# Nanobody variants against Mortierellaceae profilin

Target, profilin from Mortierellaceae: MTWESQIDELTGTGKVLAAAFYGHKGDILATSPGVTVGPTEVEKLVAAFNDDSDAISNGLYLEGTKFQYINNKDGVLQARDKESKSGMVCVLTKQSILVGFCEDDRIDNCLEAVKKTGDSLRALGK

Starting nanobody, numbered sequentially rather than by an antibody scheme: DVQLVESGGGLVQAGGSLGLSCAASGTLSRRHTRGWYRQAPGKQREMVATSSSGGTINYADSAKGRFTISRDNAKNTVYLQMNSLKPEDTAVYYCNYNVQLAKFLKLEYWGQGTQVTVSS

The predicted pose of the binder on its target:
Amino acid sequence: MTWESQIDELTGTGKVLAAAFYGHKGDILATSPGVTVGPTEVEKLVAAFNDDSDAISNGLYLEGTKFQYINNKDGVLQARDKESKSGMVCVLTKQSILVGFCEDDRIDNCLEAVKKTGDSLRALGK
Amino acid sequence: DVQLVESGGGLVQAGGSLGLSCAASGTLSRRHTRGWYRQAPGKQREMVATSSSGGTINYADSAKGRFTISRDNAKNTVYLQMNSLKPEDTAVYYCNYNVQLAKFLKLEYWGQGTQVTVSS
Repeated sequence: MTWESQIDELTGTGKVLAAAFYGHKGDILATSPGVTVGPTEVEKLVAAFNDDSDAISNGLYLEGTKFQYINNKDGVLQARDKESKSGMVCVLTKQSILVGFCEDDRIDNCLEAVKKTGDSLRALGK
Repeated sequence: DVQLVESGGGLVQAGGSLGLSCAASGTLSRRHTRGWYRQAPGKQREMVATSSSGGTINYADSAKGRFTISRDNAKNTVYLQMNSLKPEDTAVYYCNYNVQLAKFLKLEYWGQGTQVTVSS
């Protein structure tokens, strides 16, 4: 398995429009075309898995788009932006953070696919 | 991964008709704007027709009244019916799907193109 093959599998499900894998410091492991999330923003996403108080208070910013934080339940972070009608679902693994994007009204479907990939990677120690 | 495959191109006499189709595979937003573009030898690629998810249709002046764009969301397909074809319509025709998610994220996909040749 490669990070790129996991992206292709996710976007092939019909549930995830775009996805990316980053290392915990924001280094790019693999991305869908067009996904451009900065290292500082990745670090804030990772930090929310330890302490979500800043995300609750201030939201999560990706390249100037503010996502309203929804929750981080069972190791799966959800956020949405009503203005762009975008949803974001993240899973933290040992080696990476997986970020998946969807339409905000289909975030549950996106969550299902992203969580399945995250669980598989965690089982492999990745 | 999203792949777009055009079909329906070919050789046709001036005054004739062709129907193009473009099927998309992979994850698709219902909010995609779908379109047809063309590129003649030595020219820049130009818009022919677009169909937004909100129902807005735009045509290039050269296509108005002769070409009709339509879509089938269930089949992830966009169509271009071309009537009253002229030699100047000769080009490679490309389909395009795009959607803007968040300001930073534009998902844009192009097909490989299909040749349309209109003989005089």

Every structure and binding outcome here was computed, and none was measured.

## 1. L105T

The binder bearing L105T was predicted to stick to the target less well than the incumbent, the best design so far. In CDR3, L105 had rested against target G34, V35 and F101, whereas the variant could not be placed reliably. Threonine was probably too short and polar for this greasy patch.

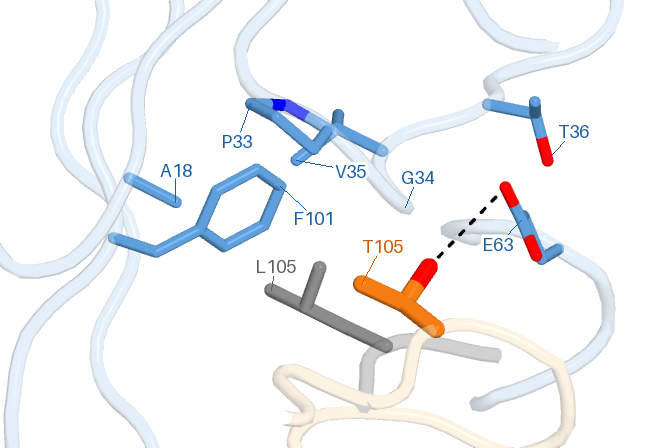
L105T near target G34, V35 and F101, with the old side chain gray, the new one orange and target residues blue. The close-ups each come from a single predicted structure, whose polar contacts are dashed; the text goes by what most predictions agree on, which may be fewer bonds.

## 2. T27V and Y109L

With T27V and Y109L, predicted affinity was essentially unaltered, and neither was kept. In CDR1, T27 had hydrogen-bonded to the backbone of target T11 and G14 and touched G14 and L17. Valine, lacking the hydroxyl, retained only the G14 contact. In CDR3, Y109 had grazed target L17, while leucine made no lasting contact. Binder R31 gained packing against target E103, which may have offset these losses.

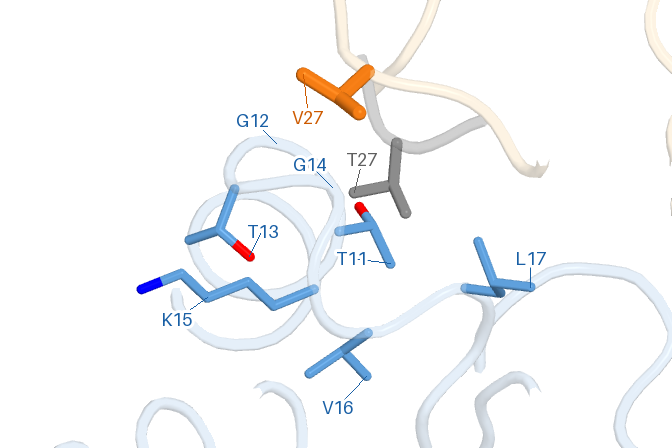
T27V beside target T11, G14 and L17.

## 3. S29A

S29A left the nanobody a stronger predicted binder and became the incumbent. In CDR1, serine had hydrogen-bonded to target E103. Alanine gave up that bond but lay against both E103 and target L17, suggesting that a small nonpolar group fitted better. Nearby, binder R30 settled against target R106. Binder R31 exchanged a hydrogen bond to target S84 for a backbone bond to E103 and a salt bridge with target D104.

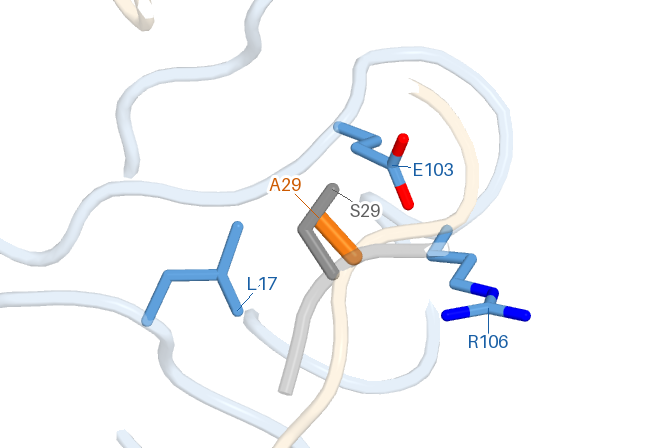
S29A with target L17, E103 and R106.

## 4. R31V

Against the incumbent, R31V was predicted to give a poorer binder. This CDR1 arginine had formed salt bridges with target E103, D104 and D105, and had lain along target K85 and hydrogen-bonded to its backbone. Valine held no persistent contact, although its neighbors found some new ones. The acidic cluster appeared to need a long, positively charged partner.

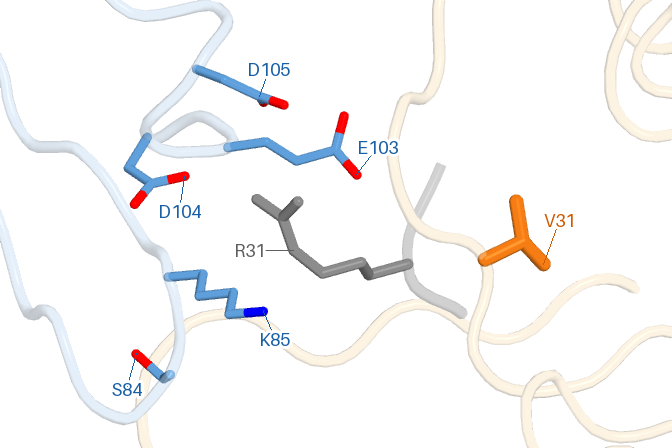
R31V beside target K85, E103, D104 and D105.

## 5. A102K, F104L and L107G

Following A102K, F104L and L107G, the nanobody was expected to bind far more weakly. These CDR3 positions had all supplied packing: A102 against target T65, F104 against target L62, E63, T65 and F101, and L107 against target L17 and A18. No dependable pose emerged for the variant. Crowding by lysine, loss of the aromatic ring and removal of the L107 side chain could each have contributed.

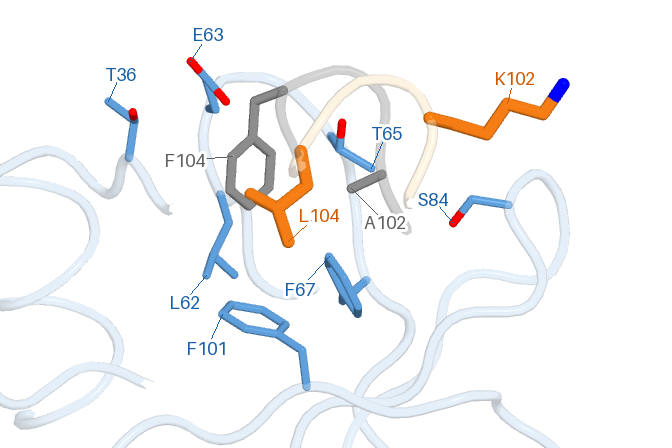
F104L and A102K among target L62, E63, T65, F67 and F101.

## 6. K103G and F104W

In the K103G and F104W variant, predicted recognition of the target was better, and both mutations were carried forward. Lysine had only brushed target T65 and E83, and glycine only brushed target S84. Tryptophan kept the phenylalanine's contacts with target L62, E63 and F101, traded T65 for V35, and hydrogen-bonded to the L62 backbone, something phenylalanine's ring cannot do.

Backbone bonds to target S84 and S86 also passed from binder L101 to A102, which gained another to T65. The larger ring and a more flexible CDR3 may both have helped, but neither was tested alone.

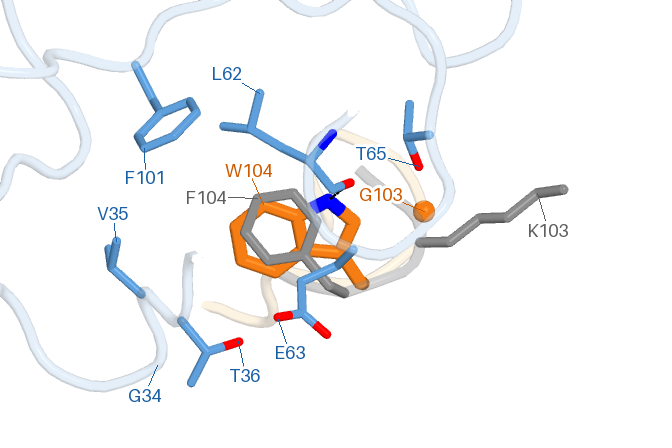
F104W and K103G near target V35, L62, E63 and F101.

## 7. T27N, R30D and N98S

The binder bearing T27N, R30D and N98S was predicted to hold the target far less well than the incumbent, and had no trustworthy pose. T27 had bonded to the backbone of target T11 and G14. R30 had formed a salt bridge with target D105, while lying against the like-charged R106. N98, in CDR3, had made no regular contact. The loss could not be assigned to any one mutation.

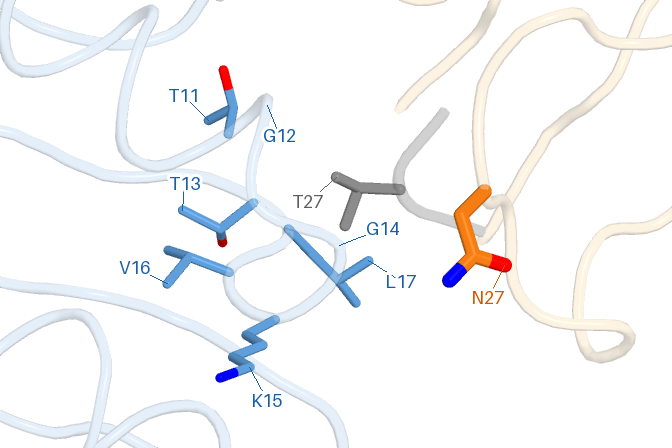
T27N laid onto the earlier design's pose, near target T11, G12, G14 and L17.

## 8. R30S and W104F

Predicted affinity with R30S and W104F was severely compromised. Serine kept the backbone bond to target E103 and added a side-chain bond to it, but lost arginine's contacts with target D105 and R106. Phenylalanine still touched target L62, E63 and F101, without tryptophan's V35 contact or bond to L62. Binder T27 also lost its hydrogen bonds. Both loops thus gave up contacts, and either mutation could have been responsible.

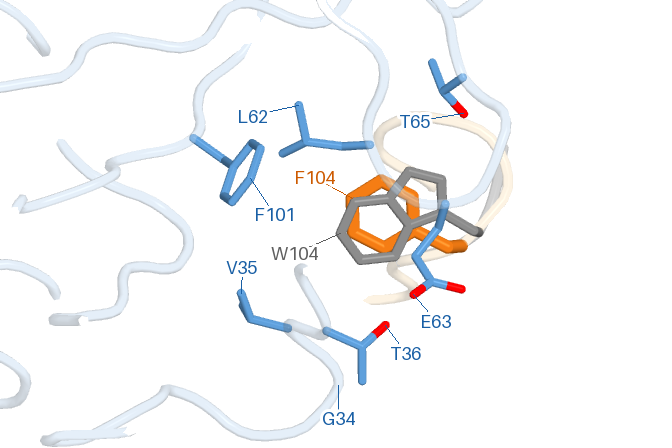
W104F with target V35, L62, E63 and F101.

## 9. L28I

L28I left the nanobody a weaker binder in the prediction. The backbone of L28, in CDR1, had hydrogen-bonded to target R106, whereas isoleucine merely skimmed target L17. Isoleucine branches closer to the backbone and may have altered the loop's preferred shape.

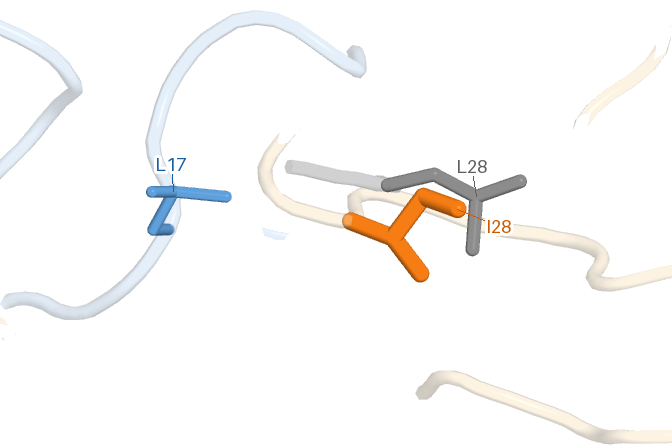
L28I near target L17.

## 10. T27N, R30D and R34M

Against the incumbent, T27N, R30D and R34M were predicted to give a better binder, and all were carried forward. Asparagine bonded to the backbone of target G12 instead of T11 and G14, keeping the packing against G14 but not L17. Aspartate turned the repulsion with target R106 into a salt bridge, though it now faced like charges at target E103 and D105. Neither residue at CDR1 position 34 engaged the target consistently.

Variant 7 had shared T27N and R30D, so the opposite outcomes pointed to R34M, the absence of N98S, or both. The contacts did not explain the difference.

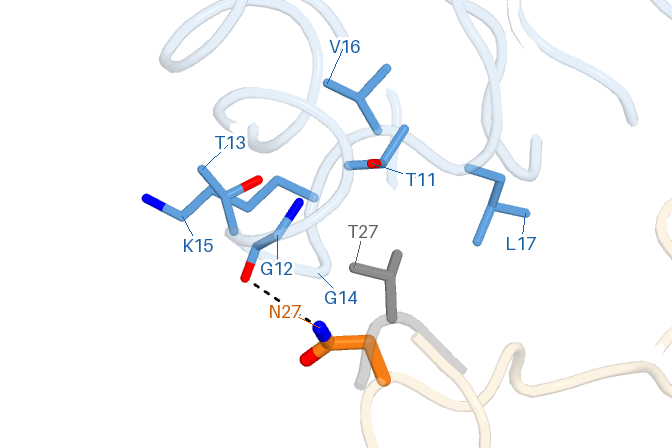
T27N beside target T11, G12, G14 and L17.

## 11. A29H

Following A29H, the nanobody was expected to bind much more weakly. Alanine had sat against target L17, and with histidine no credible complex was found. Together with the gain from S29A, this suggested a tight space suited to a small nonpolar side chain.

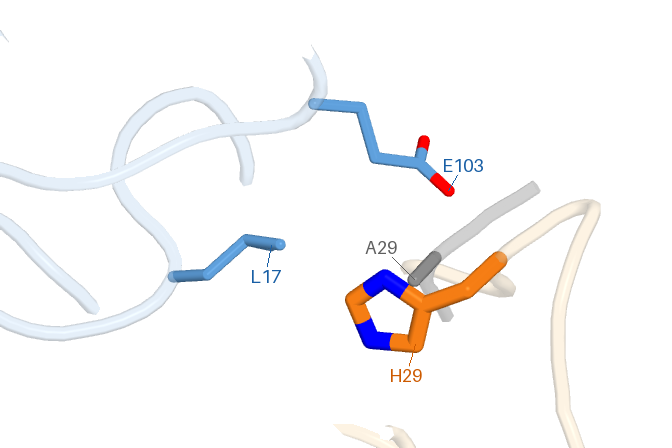
A29H with target L17 and E103.

## 12. A29S, R31S and W104F

In the A29S, R31S and W104F variant, predicted recognition was far poorer, and the binder's placement was uncertain. The mutations removed the alanine against target L17, the arginine paired with target E103, D104 and D105, and the tryptophan spanning target V35, T36, L62, E63 and F101. The result agreed with earlier variants at these positions but isolated none of them.

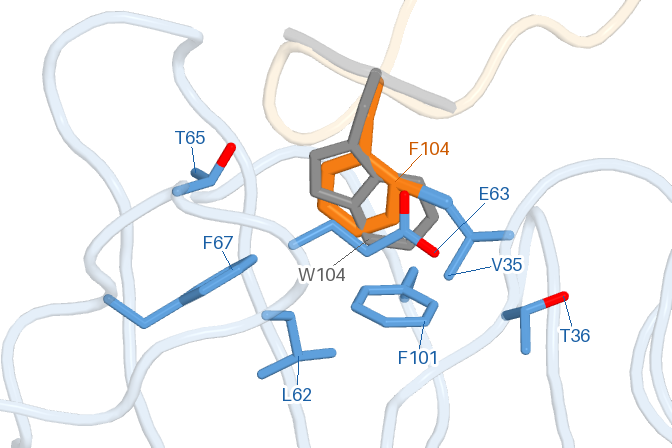
W104F among target V35, T36, L62, E63 and F101.

## 13. L28I and N98S

The binder bearing L28I and N98S was predicted to stick less well than the incumbent. Neither position made a stable target contact before or after, so the interface offered no explanation. L28I had already lost on its own, making it the likelier cause, perhaps through the shape of CDR1.

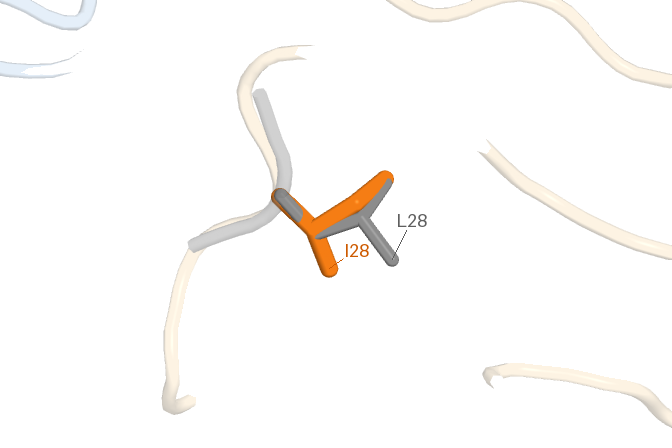
L28I, with no target residue close enough to be drawn.

## 14. L107Y

Predicted affinity with L107Y was compromised. Leucine and tyrosine both lay against target L17, so the contacts did not account for the decline. The bulkier, more polar ring may simply have matched this aliphatic surface less well.

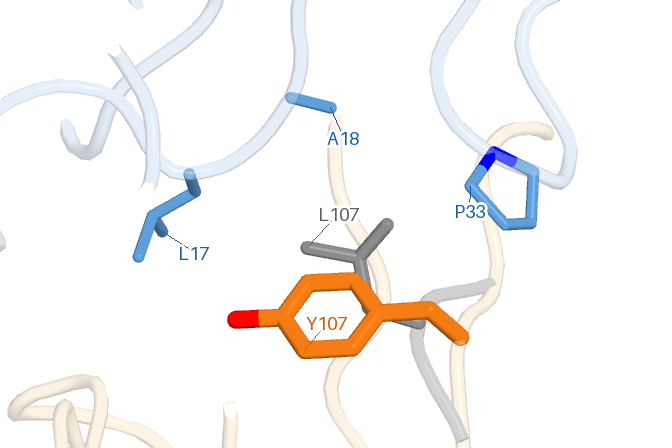
L107Y near target L17, A18 and P33.

## 15. L101F

L101F left the nanobody a much weaker predicted binder. Phenylalanine kept this CDR3 leucine's contact with target L17 and also reached target E103, while binder N27 gained a bond to the backbone of target V16. However, binder A102 lost its bond to target S84, W104 its contact with target V35, and L105 its contact with target F101. The ring plausibly pushed the rest of CDR3 out of position.

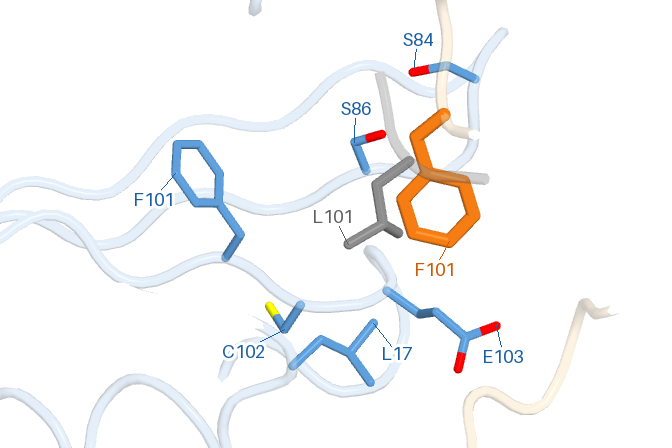
L101F among target L17, S84, F101 and E103.

## 16. N27T

Against the incumbent, N27T was predicted to give a poorer binder. Threonine bonded to the backbone of target T11 rather than G12 and regained packing against target L17, yet the extra contact did not compensate. This lone reversion supported asparagine in the current design, possibly because its longer side chain suited the G12 backbone.

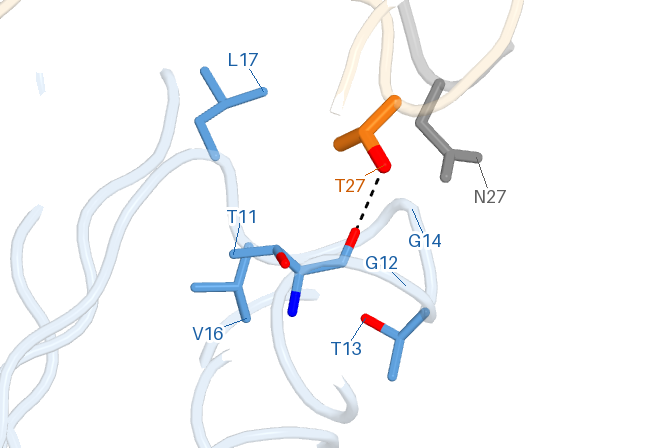
N27T beside target T11, G12, G14 and L17.

## 17. H32N and N98S

Following H32N and N98S, the nanobody was expected to bind about as strongly as before, and the incumbent stayed. Neither CDR1 position 32 nor position 98 held a lasting target contact before or after, though binder N27 gained a bond to the backbone of target V16. N98S was tolerated here, which argued against blaming it alone for variants 7 and 13.

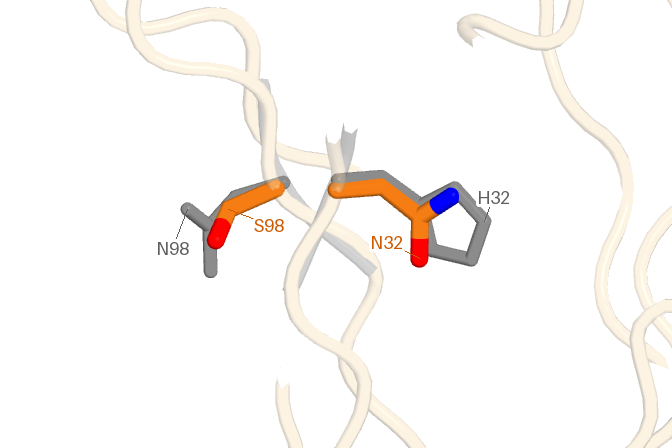
H32N and N98S, with no target residue close enough to be drawn.

## The final design and what the target favored

The best design was variant 10, carrying T27N, S29A, R30D, R34M, K103G and F104W. It was predicted to bind far better than the start, with moderate confidence in the modelled interface.

Final sequence: DVQLVESGGGLVQAGGSLGLSCAASGNLADRHTMGWYRQAPGKQREMVATSSSGGTINYADSAKGRFTISRDNAKNTVYLQMNSLKPEDTAVYYCNYNVQLAGWLKLEYWGQGTQVTVSS

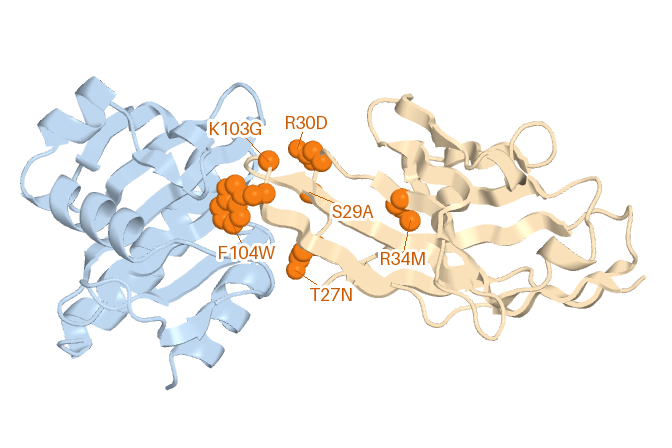
The final complex, with the target pale blue, the binder pale orange and side chains that differ from the start as orange spheres.

In CDR3, the predictions favored tryptophan at 104, covering target V35, T36, L62, E63 and F101 and bonding to the L62 backbone, although it was never changed alone. They favored leucine at 105 against target G34, V35 and F101, and leucines at 101 and 107 against target L17. Alanine at 102, followed by glycine, accompanied backbone bonds to target T65, S84 and S86.

In CDR1, they favored arginine at 31 for the target's acidic E103, D104 and D105, alanine at 29 against target L17, and asparagine at 27 for the target's G12 backbone. Aspartate at 30 paired with target R106, but appeared in an improved design only together with N27 and M34.

The predictions argued against aromatic bulk around target L17, whether at binder position 29, 101 or 107. They also disfavored shortening L105 to a polar residue, removing the charge at 31, and placing isoleucine at 28, even where that position made no steady contact.